The target was a histone deacetylase interacting domain-containing protein from Brassicaceae, possibly just one domain of it.

Target sequence: MDGEGSKPKANIDDAYAYLRTVKDKFHNDHDKYDKFLAIMNNFEARRIDKAHCIIEVRELFKGHQDLISGFNKFLPESLEISCGPT

The starting design was a 92-residue minibinder: MLFKKIVDRFKKKYGPDNPLVREILQILASPEGQAIFTIIYFSGNIEENIDKLARHLLKRLLKKYPNISPKEREYLFKLLKKVLRELRRAMQ

Computed backbone of the complex, before any changes:
């Protein structure tokens, strides 16, 4: 009963903890934190779709595997497949 | 911006008589508030998290205004849930 057949669902506490991790990581580089917020806002405003949003997050956090892995926890499996080579 | 458009509608309808409504909707409409909502929307869990998100927003307001009555807290909580449900529907 290891939960292998059922993925843990991310909740609001996880989202706040992730955002705090991003903010702390870029404490001395507020441009990167602000860019992350802008990517999320652009998706909300429908300026970019989900696939582009994920690509931009991965590019922004290049070199920070912990932040990429943390963001992937909020992605459904279908979005992971649709974010192949683009 | 659809998020800001919806929040501004609620500010216009419920904000003129209640500065706490204006303040809490400003917290929701902040870049961080929008990002949290979007992150949870990606996961498909927004309906399951509406109560928790409304509570988080109230907690942030209470740090600025610790003397908000329980009756007004419940009013703001119900209003926030109404706004969050409309935001979820608009993003579908």
């Amino acid at each position: 009963m290891d939960g292998e057949g059922s993925k843990p669902k991310a909740n609001i506490d996880d989202a706040y903890a992730y955002l705090r991790t991003v903010k702390d990581k870029f404490h001395n580089d507020h441009d990167k934190y602000d860019k992350f917020l802008a990517i999320m806002n652009n998706f909300e405003a429908r300026r970019i779709d989900k696939a582009h949003c994920i690509i931009e997050v991965r590019e922004l956090f290049k070199g920070h595997q912990d932040l990429i892995s943390g963001f992937n926890k909020f992605l459904p499996e279908s979005l992971e497949i649709s974010c192949g080579p683009t | 911006m659809l998020f800001k458009k919806i929040v501004d509608r609620f500010k216009k309808k419920y904000g003129p008589d209640n500065p706490l409504v204006r303040e809490i909707l400003q917290i929701l409409a902040s870049p961080e508030g929008q990002a949290i909502f979007t992150i949870i929307y990606f996961s498909g869990n927004i309906e399951e998290n509406i109560d928790k998100l409304a509570r988080h927003l109230l907690k942030r307001l209470l740090k600025k205004y610790p003397n908000i009555s329980p009756k007004e807290r419940e009013y703001l909580f119900k209003l926030l849930k109404k706004v969050l449900r409309e935001l979820r529907r608009a993003m579908q």

The site was a largely hydrophobic helical surface including target Ile12, Ala15, Tyr16, Leu19, Leu37, Met40, Phe43 and Phe74, bordered by Asp13 and Glu44. The binder lay across it mainly through helices 3 and 4. All structures and outcomes here came from computer predictions, and none was measured at the bench. Each mutant was built from, and compared with, the best design so far, called the parent.

Relative to the starting design, p.Leu2Gly with p.Met91Tyr seemed to leave predicted complex formation unaffected. Position 2, in the N-terminal loop, only grazed target Glu44 either way. In helix 5, Tyr91 added target Phe43 to methionine's contact with Glu44, while binder His56 lost its hydrogen bond to target Asp13. The parent was retained.

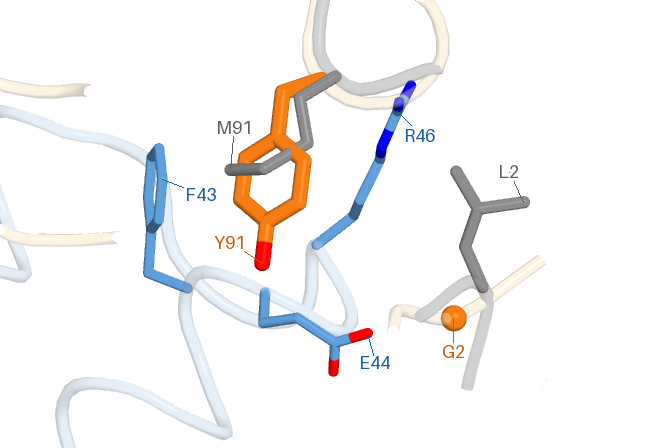
Substitutions p.Met91Tyr and p.Leu2Gly near target Phe43, Glu44 and Arg46, with old side chains gray, new ones orange and target residues blue. Here and below, any dashes link polar atoms that lie close in one sampled model; the discussion ignores those that don't recur across predictions.

The p.Ile39Leu mutant was predicted to bind more strongly, and became the parent. In the middle of helix 3, isoleucine had touched target Phe36 and Phe74. Leucine gave up Phe36 but reached Ala15, Met40 and Phe71 as well as Phe74. Moving the branch one carbon away from the backbone probably let the same volume fit this hydrophobic pocket better.

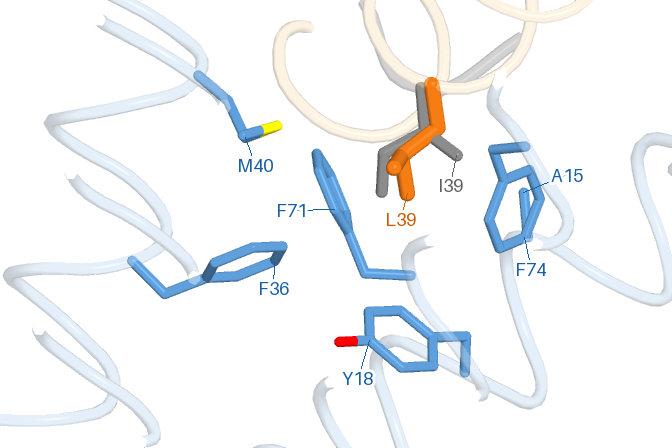
Substitution p.Ile39Leu among target Ala15, Phe36, Met40, Phe71 and Phe74.

With p.Phe3Lys and p.Ile36Val, the modelled interface was far worse, and both were dropped. Phe3, in helix 1, had rested against target Glu44 and hydrogen-bonded to it through the backbone, whereas lysine made no lasting contact. The shorter Val36, in helix 3, kept target Ile12, Ala15 and Tyr16 but missed Leu19. Binder residues 49 and 52 also lost interactions with target Ile12. Either substitution could have been responsible.

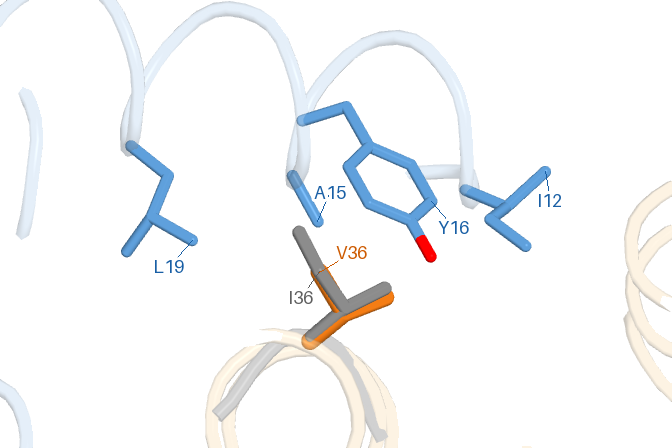
Substitution p.Ile36Val beside target Ile12, Ala15, Tyr16 and Leu19.

After p.Ile36Met and p.Ser43Asp, predicted affinity decreased, so the parent stood. Met36 also lost target Leu19. Ser43, at the end of helix 3, had formed a backbone-to-backbone hydrogen bond with target Phe74; aspartate lost it and only brushed Lys9, Ala10 and Phe74. A charge beside that aromatic ring may have been unwelcome, though its effect was not isolated.

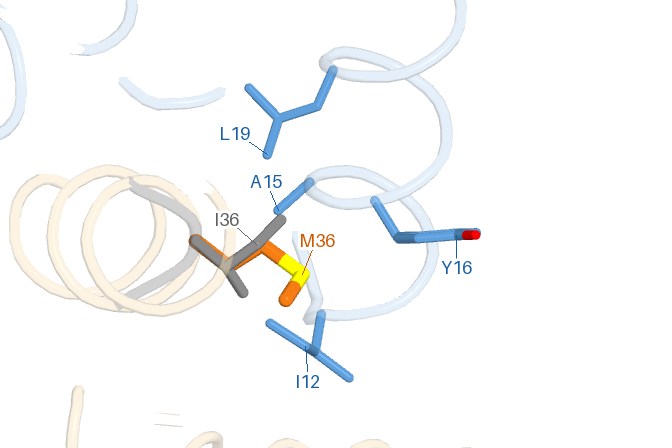
Substitution p.Ile36Met beside target Ile12, Ala15, Tyr16 and Leu19.

For p.Asn49Glu with p.His56Arg, both in helix 4, the computed consequence was a gain in complex formation, and the pair was carried forward. Glu49 kept asparagine's contact with target Asn11 and its hydrogen bond to the Ile12 backbone, but no longer packed against Ile12. Arg56 stayed against target Tyr16 and replaced histidine's hydrogen bond to Asp13 with a salt bridge. Both charges plausibly suited this spot, since a carboxylate accepts backbone hydrogen bonds well and arginine complements aspartate.

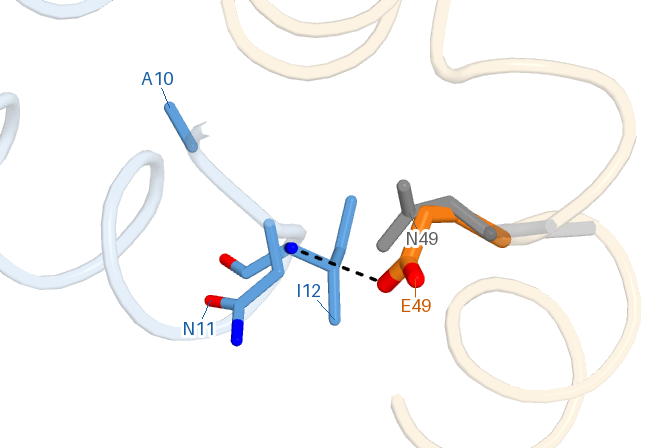
Substitution p.Asn49Glu near target Ala10, Asn11 and Ile12.

The verdict on p.Ser43Val, p.Lys52Tyr and p.Arg56Phe was much weaker predicted binding, and none was kept. Val43 preserved the backbone bond to target Phe74 and added contact with Lys9. In helix 4, however, both salt bridges to target Asp13 disappeared: Tyr52 offered only a hydrogen bond, and Phe56 lay against Ile12 and Tyr16. Binder Asn45 and Glu49 also lost their bonds to the target backbone. Dismantling this polar network was the likeliest cost.

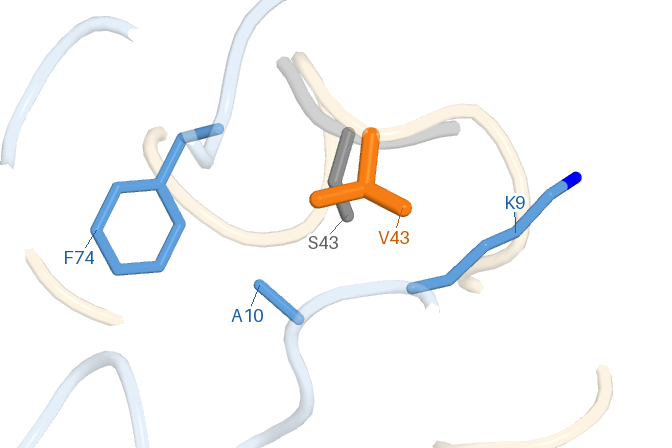
Substitution p.Ser43Val near target Lys9, Ala10 and Phe74.

Compared with the parent, p.Met1Tyr with p.Ser43Leu appeared to disfavor complex formation in the prediction, and was set aside. Residue 1 barely reached the target in either form. Leu43 touched target Ala10 and Phe74 but lacked serine's backbone bond, while binder Ile40 lost target Asn11 and Ala15, and binder Ile36 lost Ile12. The extra bulk may have nudged helix 3 out of place.

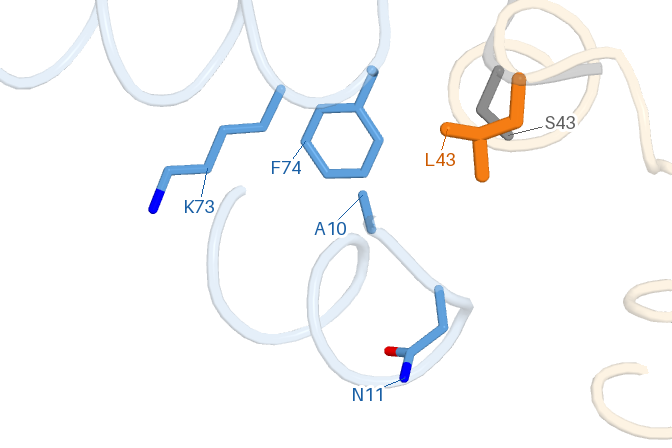
Substitution p.Ser43Leu among target Ala10, Asn11, Lys73 and Phe74.

The mutant combining p.Leu2Thr, p.Ile40Met and p.Phe42Leu was expected to bind more tightly, and replaced the parent. Thr2 remained peripheral. In helix 3, binder Met40 kept target Asn11 and Ile12 but lost Ala15. Leu42 retained phenylalanine's contacts with target Phe43 and Lys50, exchanging Met40 and Cys53 for Phe71. More flexible side chains may have seated the helix better, but the contacts did not clearly explain the gain.

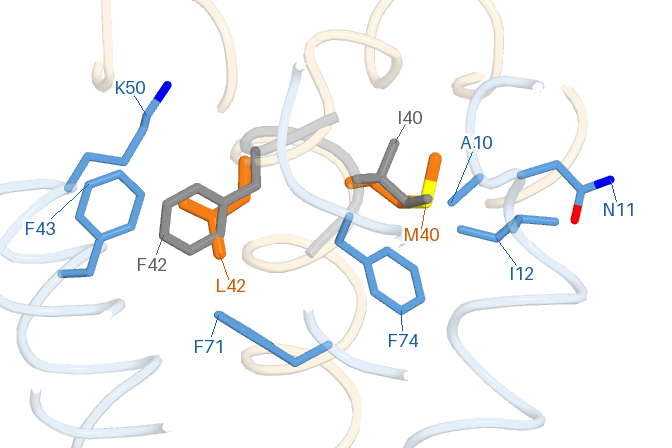
Substitutions p.Phe42Leu and p.Ile40Met near target Asn11, Ile12, Phe43, Lys50 and Phe71.

With p.Gln34Val and p.Leu53Phe, the predicted interface was better, and both were adopted. Gln34, early in helix 3, had hardly touched target Asn41, whereas valine sat against Asn41 and Glu44. Nearby, binder Pro31 gained a backbone hydrogen bond to Asn41, and both it and Glu32 regained target Leu37. Phe53, in helix 4, covered target Ile12 and Tyr16 as leucine had. Closer packing at either position could have helped.

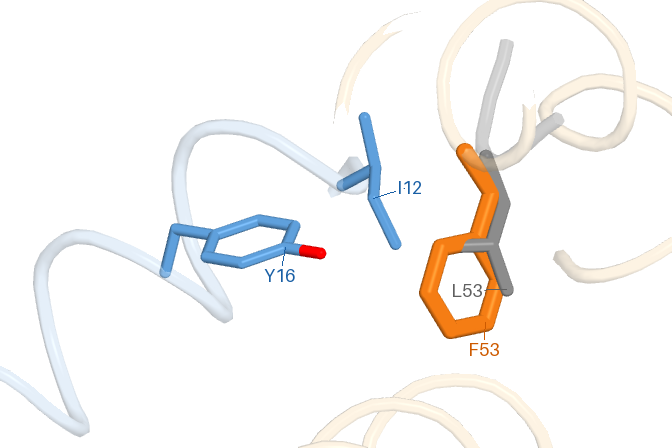
Substitution p.Leu53Phe against target Ile12 and Tyr16.

Following p.Thr38Ser and p.Lys52Arg, predicted affinity roughly held, and the parent stayed. In helix 3, Ser38 kept the hydrogen bond to the backbone of target Met40 but, lacking threonine's methyl group, lost Phe43. Arg52 reproduced lysine's contact with target Ile12 and its salt bridge to Asp13. Preserving the hydroxyl and the positive charge was apparently enough.

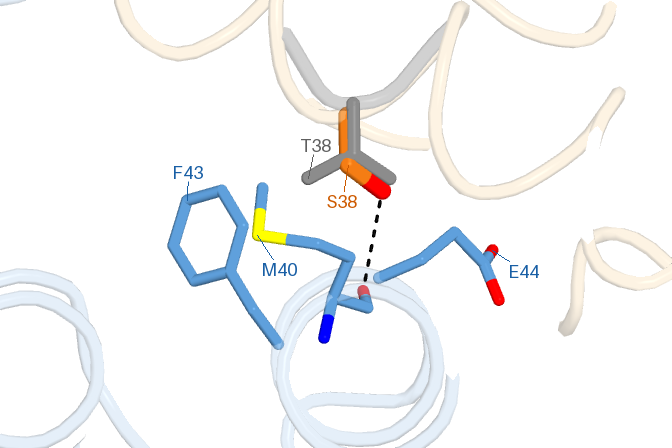
Substitution p.Thr38Ser near target Met40, Phe43 and Glu44.

For p.Met1Glu, p.Phe3Ala and p.Thr38Ser together, the model indicated a gain in binding, making this the parent. Residue 1 had no stable contact before or after, and Ser38 behaved as it had previously. Ala3 retained both the packing and the backbone bond with target Glu44, so the ring seemed dispensable. Binder Thr2, Phe37 and Met40 picked up target Ala45, Glu44 and Ala15, respectively. A smaller residue 3 may have allowed a closer approach, but was not tried alone.

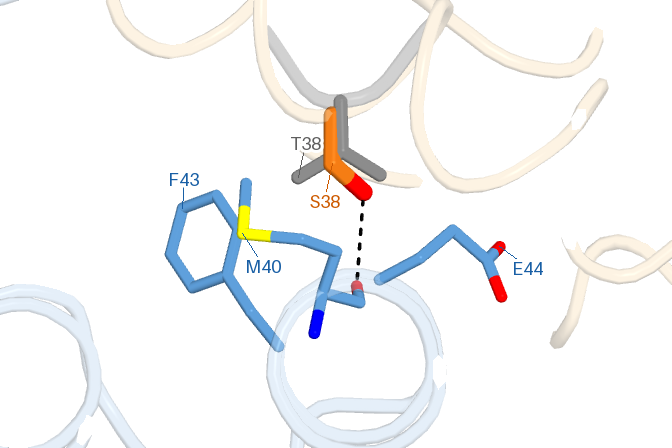
Substitution p.Thr38Ser beside target Met40, Phe43 and Glu44.

The short version for p.Glu32Leu was far worse predicted binding, and it was discarded. Near the start of helix 3, glutamate had spanned target Leu19 and Leu37, while leucine touched only Leu19. That modest change hardly explained so large a drop. Glu32 had paired with target Lys23 in the starting design, so its charge may have mattered despite its hydrophobic neighbors.

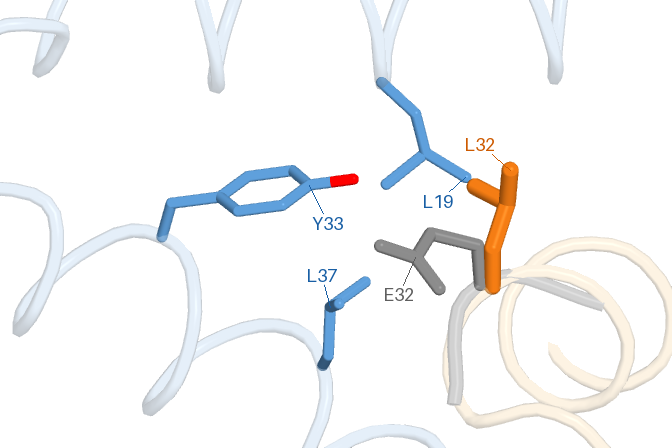
Substitution p.Glu32Leu near target Leu19, Tyr33 and Leu37.

Against the parent, p.Glu32Lys with p.Leu39Glu was predicted to disfavor complex formation strongly, and neither was retained. The binder could not be placed reliably, so its new contacts were unknown. One substitution reversed the charge beside target Leu19 and Leu37. The other put a carboxylate where leucine had met target Ala15, Met40, Phe71 and Phe74, and burying it there would probably be costly.

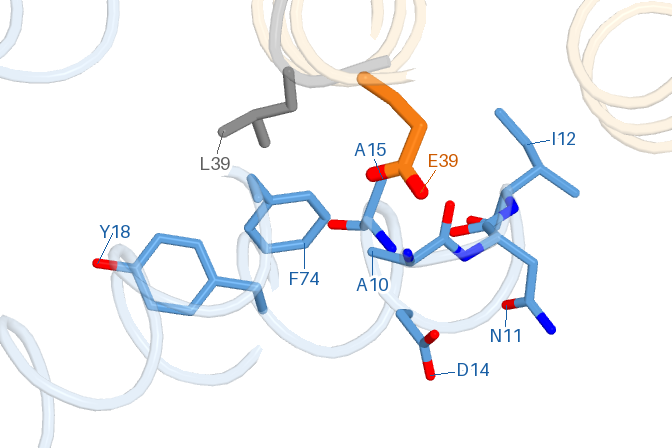
Substitution p.Leu39Glu laid onto the parent's pose, near target Ala15, Tyr18 and Phe74.

The mutant carrying p.Ile36Ser, p.Asn45Trp and p.Glu49Leu was modelled as binding much more weakly, and was rejected. Small, polar Ser36 kept target Tyr16 but lost Ile12, Ala15 and Leu19. In helix 4, Trp45 and Leu49 made no persistent contacts, forfeiting hydrogen bonds to the backbones of target Ala10 and Ile12. The loss of hydrophobic packing and polar anchoring probably compounded.

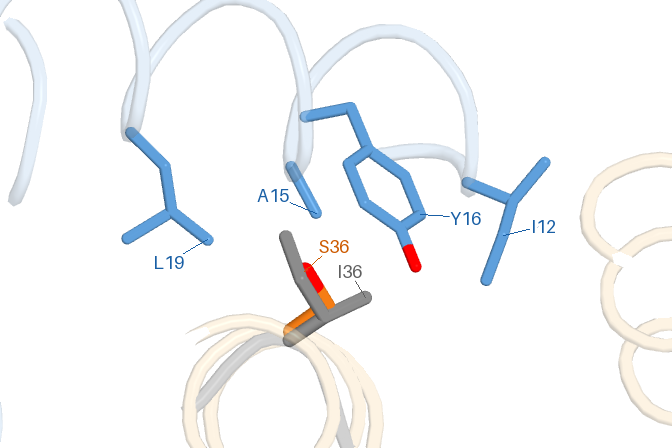
Substitution p.Ile36Ser beside target Ile12, Ala15, Tyr16 and Leu19.

With p.Ser43Asp and p.Leu57Arg, the computed interface was much poorer, leaving the parent in place. No dependable binding pose emerged. Ser43 had provided the backbone bond to target Phe74, and Leu57, in helix 4, had only skimmed Tyr16. Aspartate at 43 had already appeared in a weaker prediction, although arginine could also have disturbed the binder's own packing.

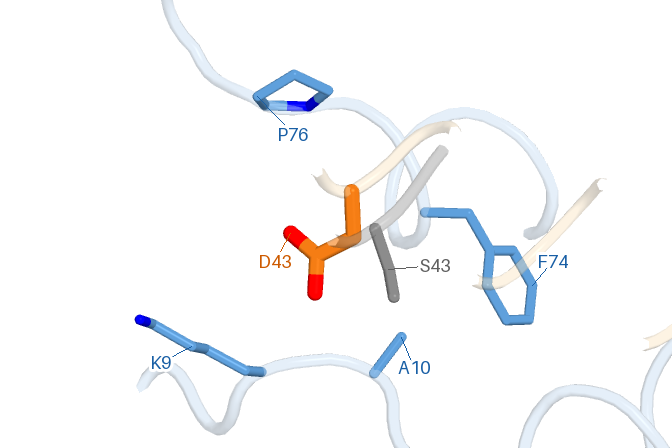
Substitution p.Ser43Asp near target Lys9, Ala10, Phe74 and Pro76.

As a result of p.Ile36Leu, p.Leu39Phe and p.Lys52Arg, expected affinity fell sharply, and the parent was kept. Leu36 and Arg52 reproduced the earlier contacts. Phe39 added target Tyr18 and Phe36 to leucine's partners, while binder Met40 lost target Ala15 and binder Met91 lost Phe43. The ring may have overfilled the pocket despite touching more of it, but a cost from Leu36 could not be excluded.

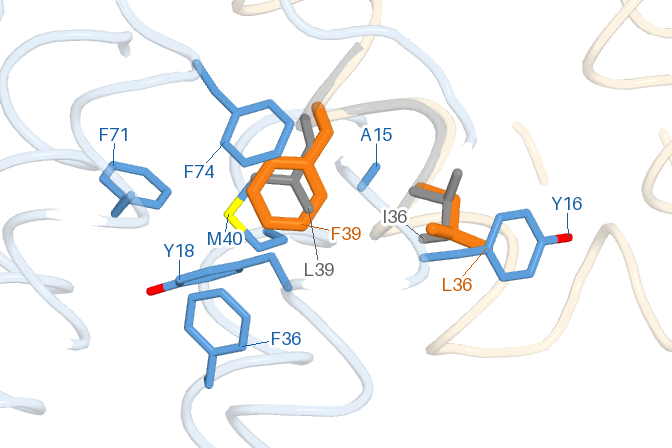
Substitutions p.Leu39Phe and p.Ile36Leu among target Ala15, Tyr16, Tyr18, Phe36, Met40, Phe71 and Phe74.

The best design overall was the one produced by adding p.Met1Glu, p.Phe3Ala and p.Thr38Ser. It also carried p.Leu2Thr, p.Gln34Val, p.Ile39Leu, p.Ile40Met, p.Phe42Leu, p.Asn49Glu, p.Leu53Phe and p.His56Arg. Its interface was confidently modelled, and its predicted binding far exceeded that of the starting design.

Final sequence: ETAKKIVDRFKKKYGPDNPLVREILQILASPEGVAIFSLMYLSGNIEEEIDKFARRLLKRLLKKYPNISPKEREYLFKLLKKVLRELRRAMQ

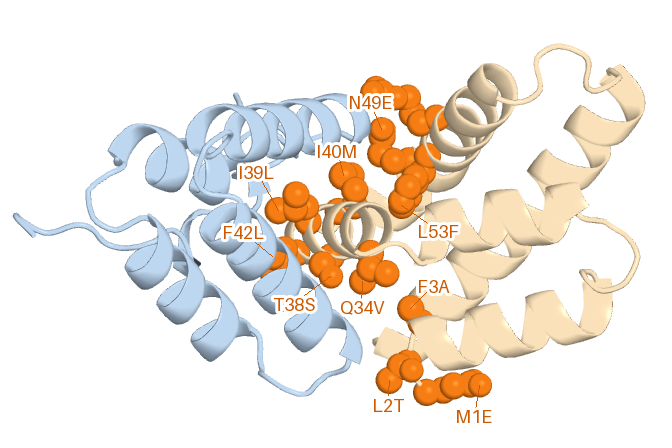
The final complex, with the target pale blue, the binder pale orange and side chains differing from the start as orange spheres.

The predictions favored a well-fitted hydrophobic face on binder helix 3. The clearest preferences, each isolated by a single substitution, were leucine over isoleucine at 39, facing target Ala15, Met40, Phe71 and Phe74, and glutamate over leucine at 32. Evidence from combinations supported Ile36 reaching target Leu19, along with Val34, Met40, Leu42 and Phe53 on the binder.

Around that core, they favored a hydroxyl at binder position 38, a small serine at 43 beside target Phe74, Asn45 and Glu49 bonding to the target backbone, and positive charges at 52 and 56 facing target Asp13. Alanine sufficed at binder position 3. The changes to avoid, mostly judged in combination, were charge or an aromatic ring at 39, replacing Glu32 or Ile36, enlarging Ser43, and trading the polar contacts of helix 4 for hydrophobic bulk.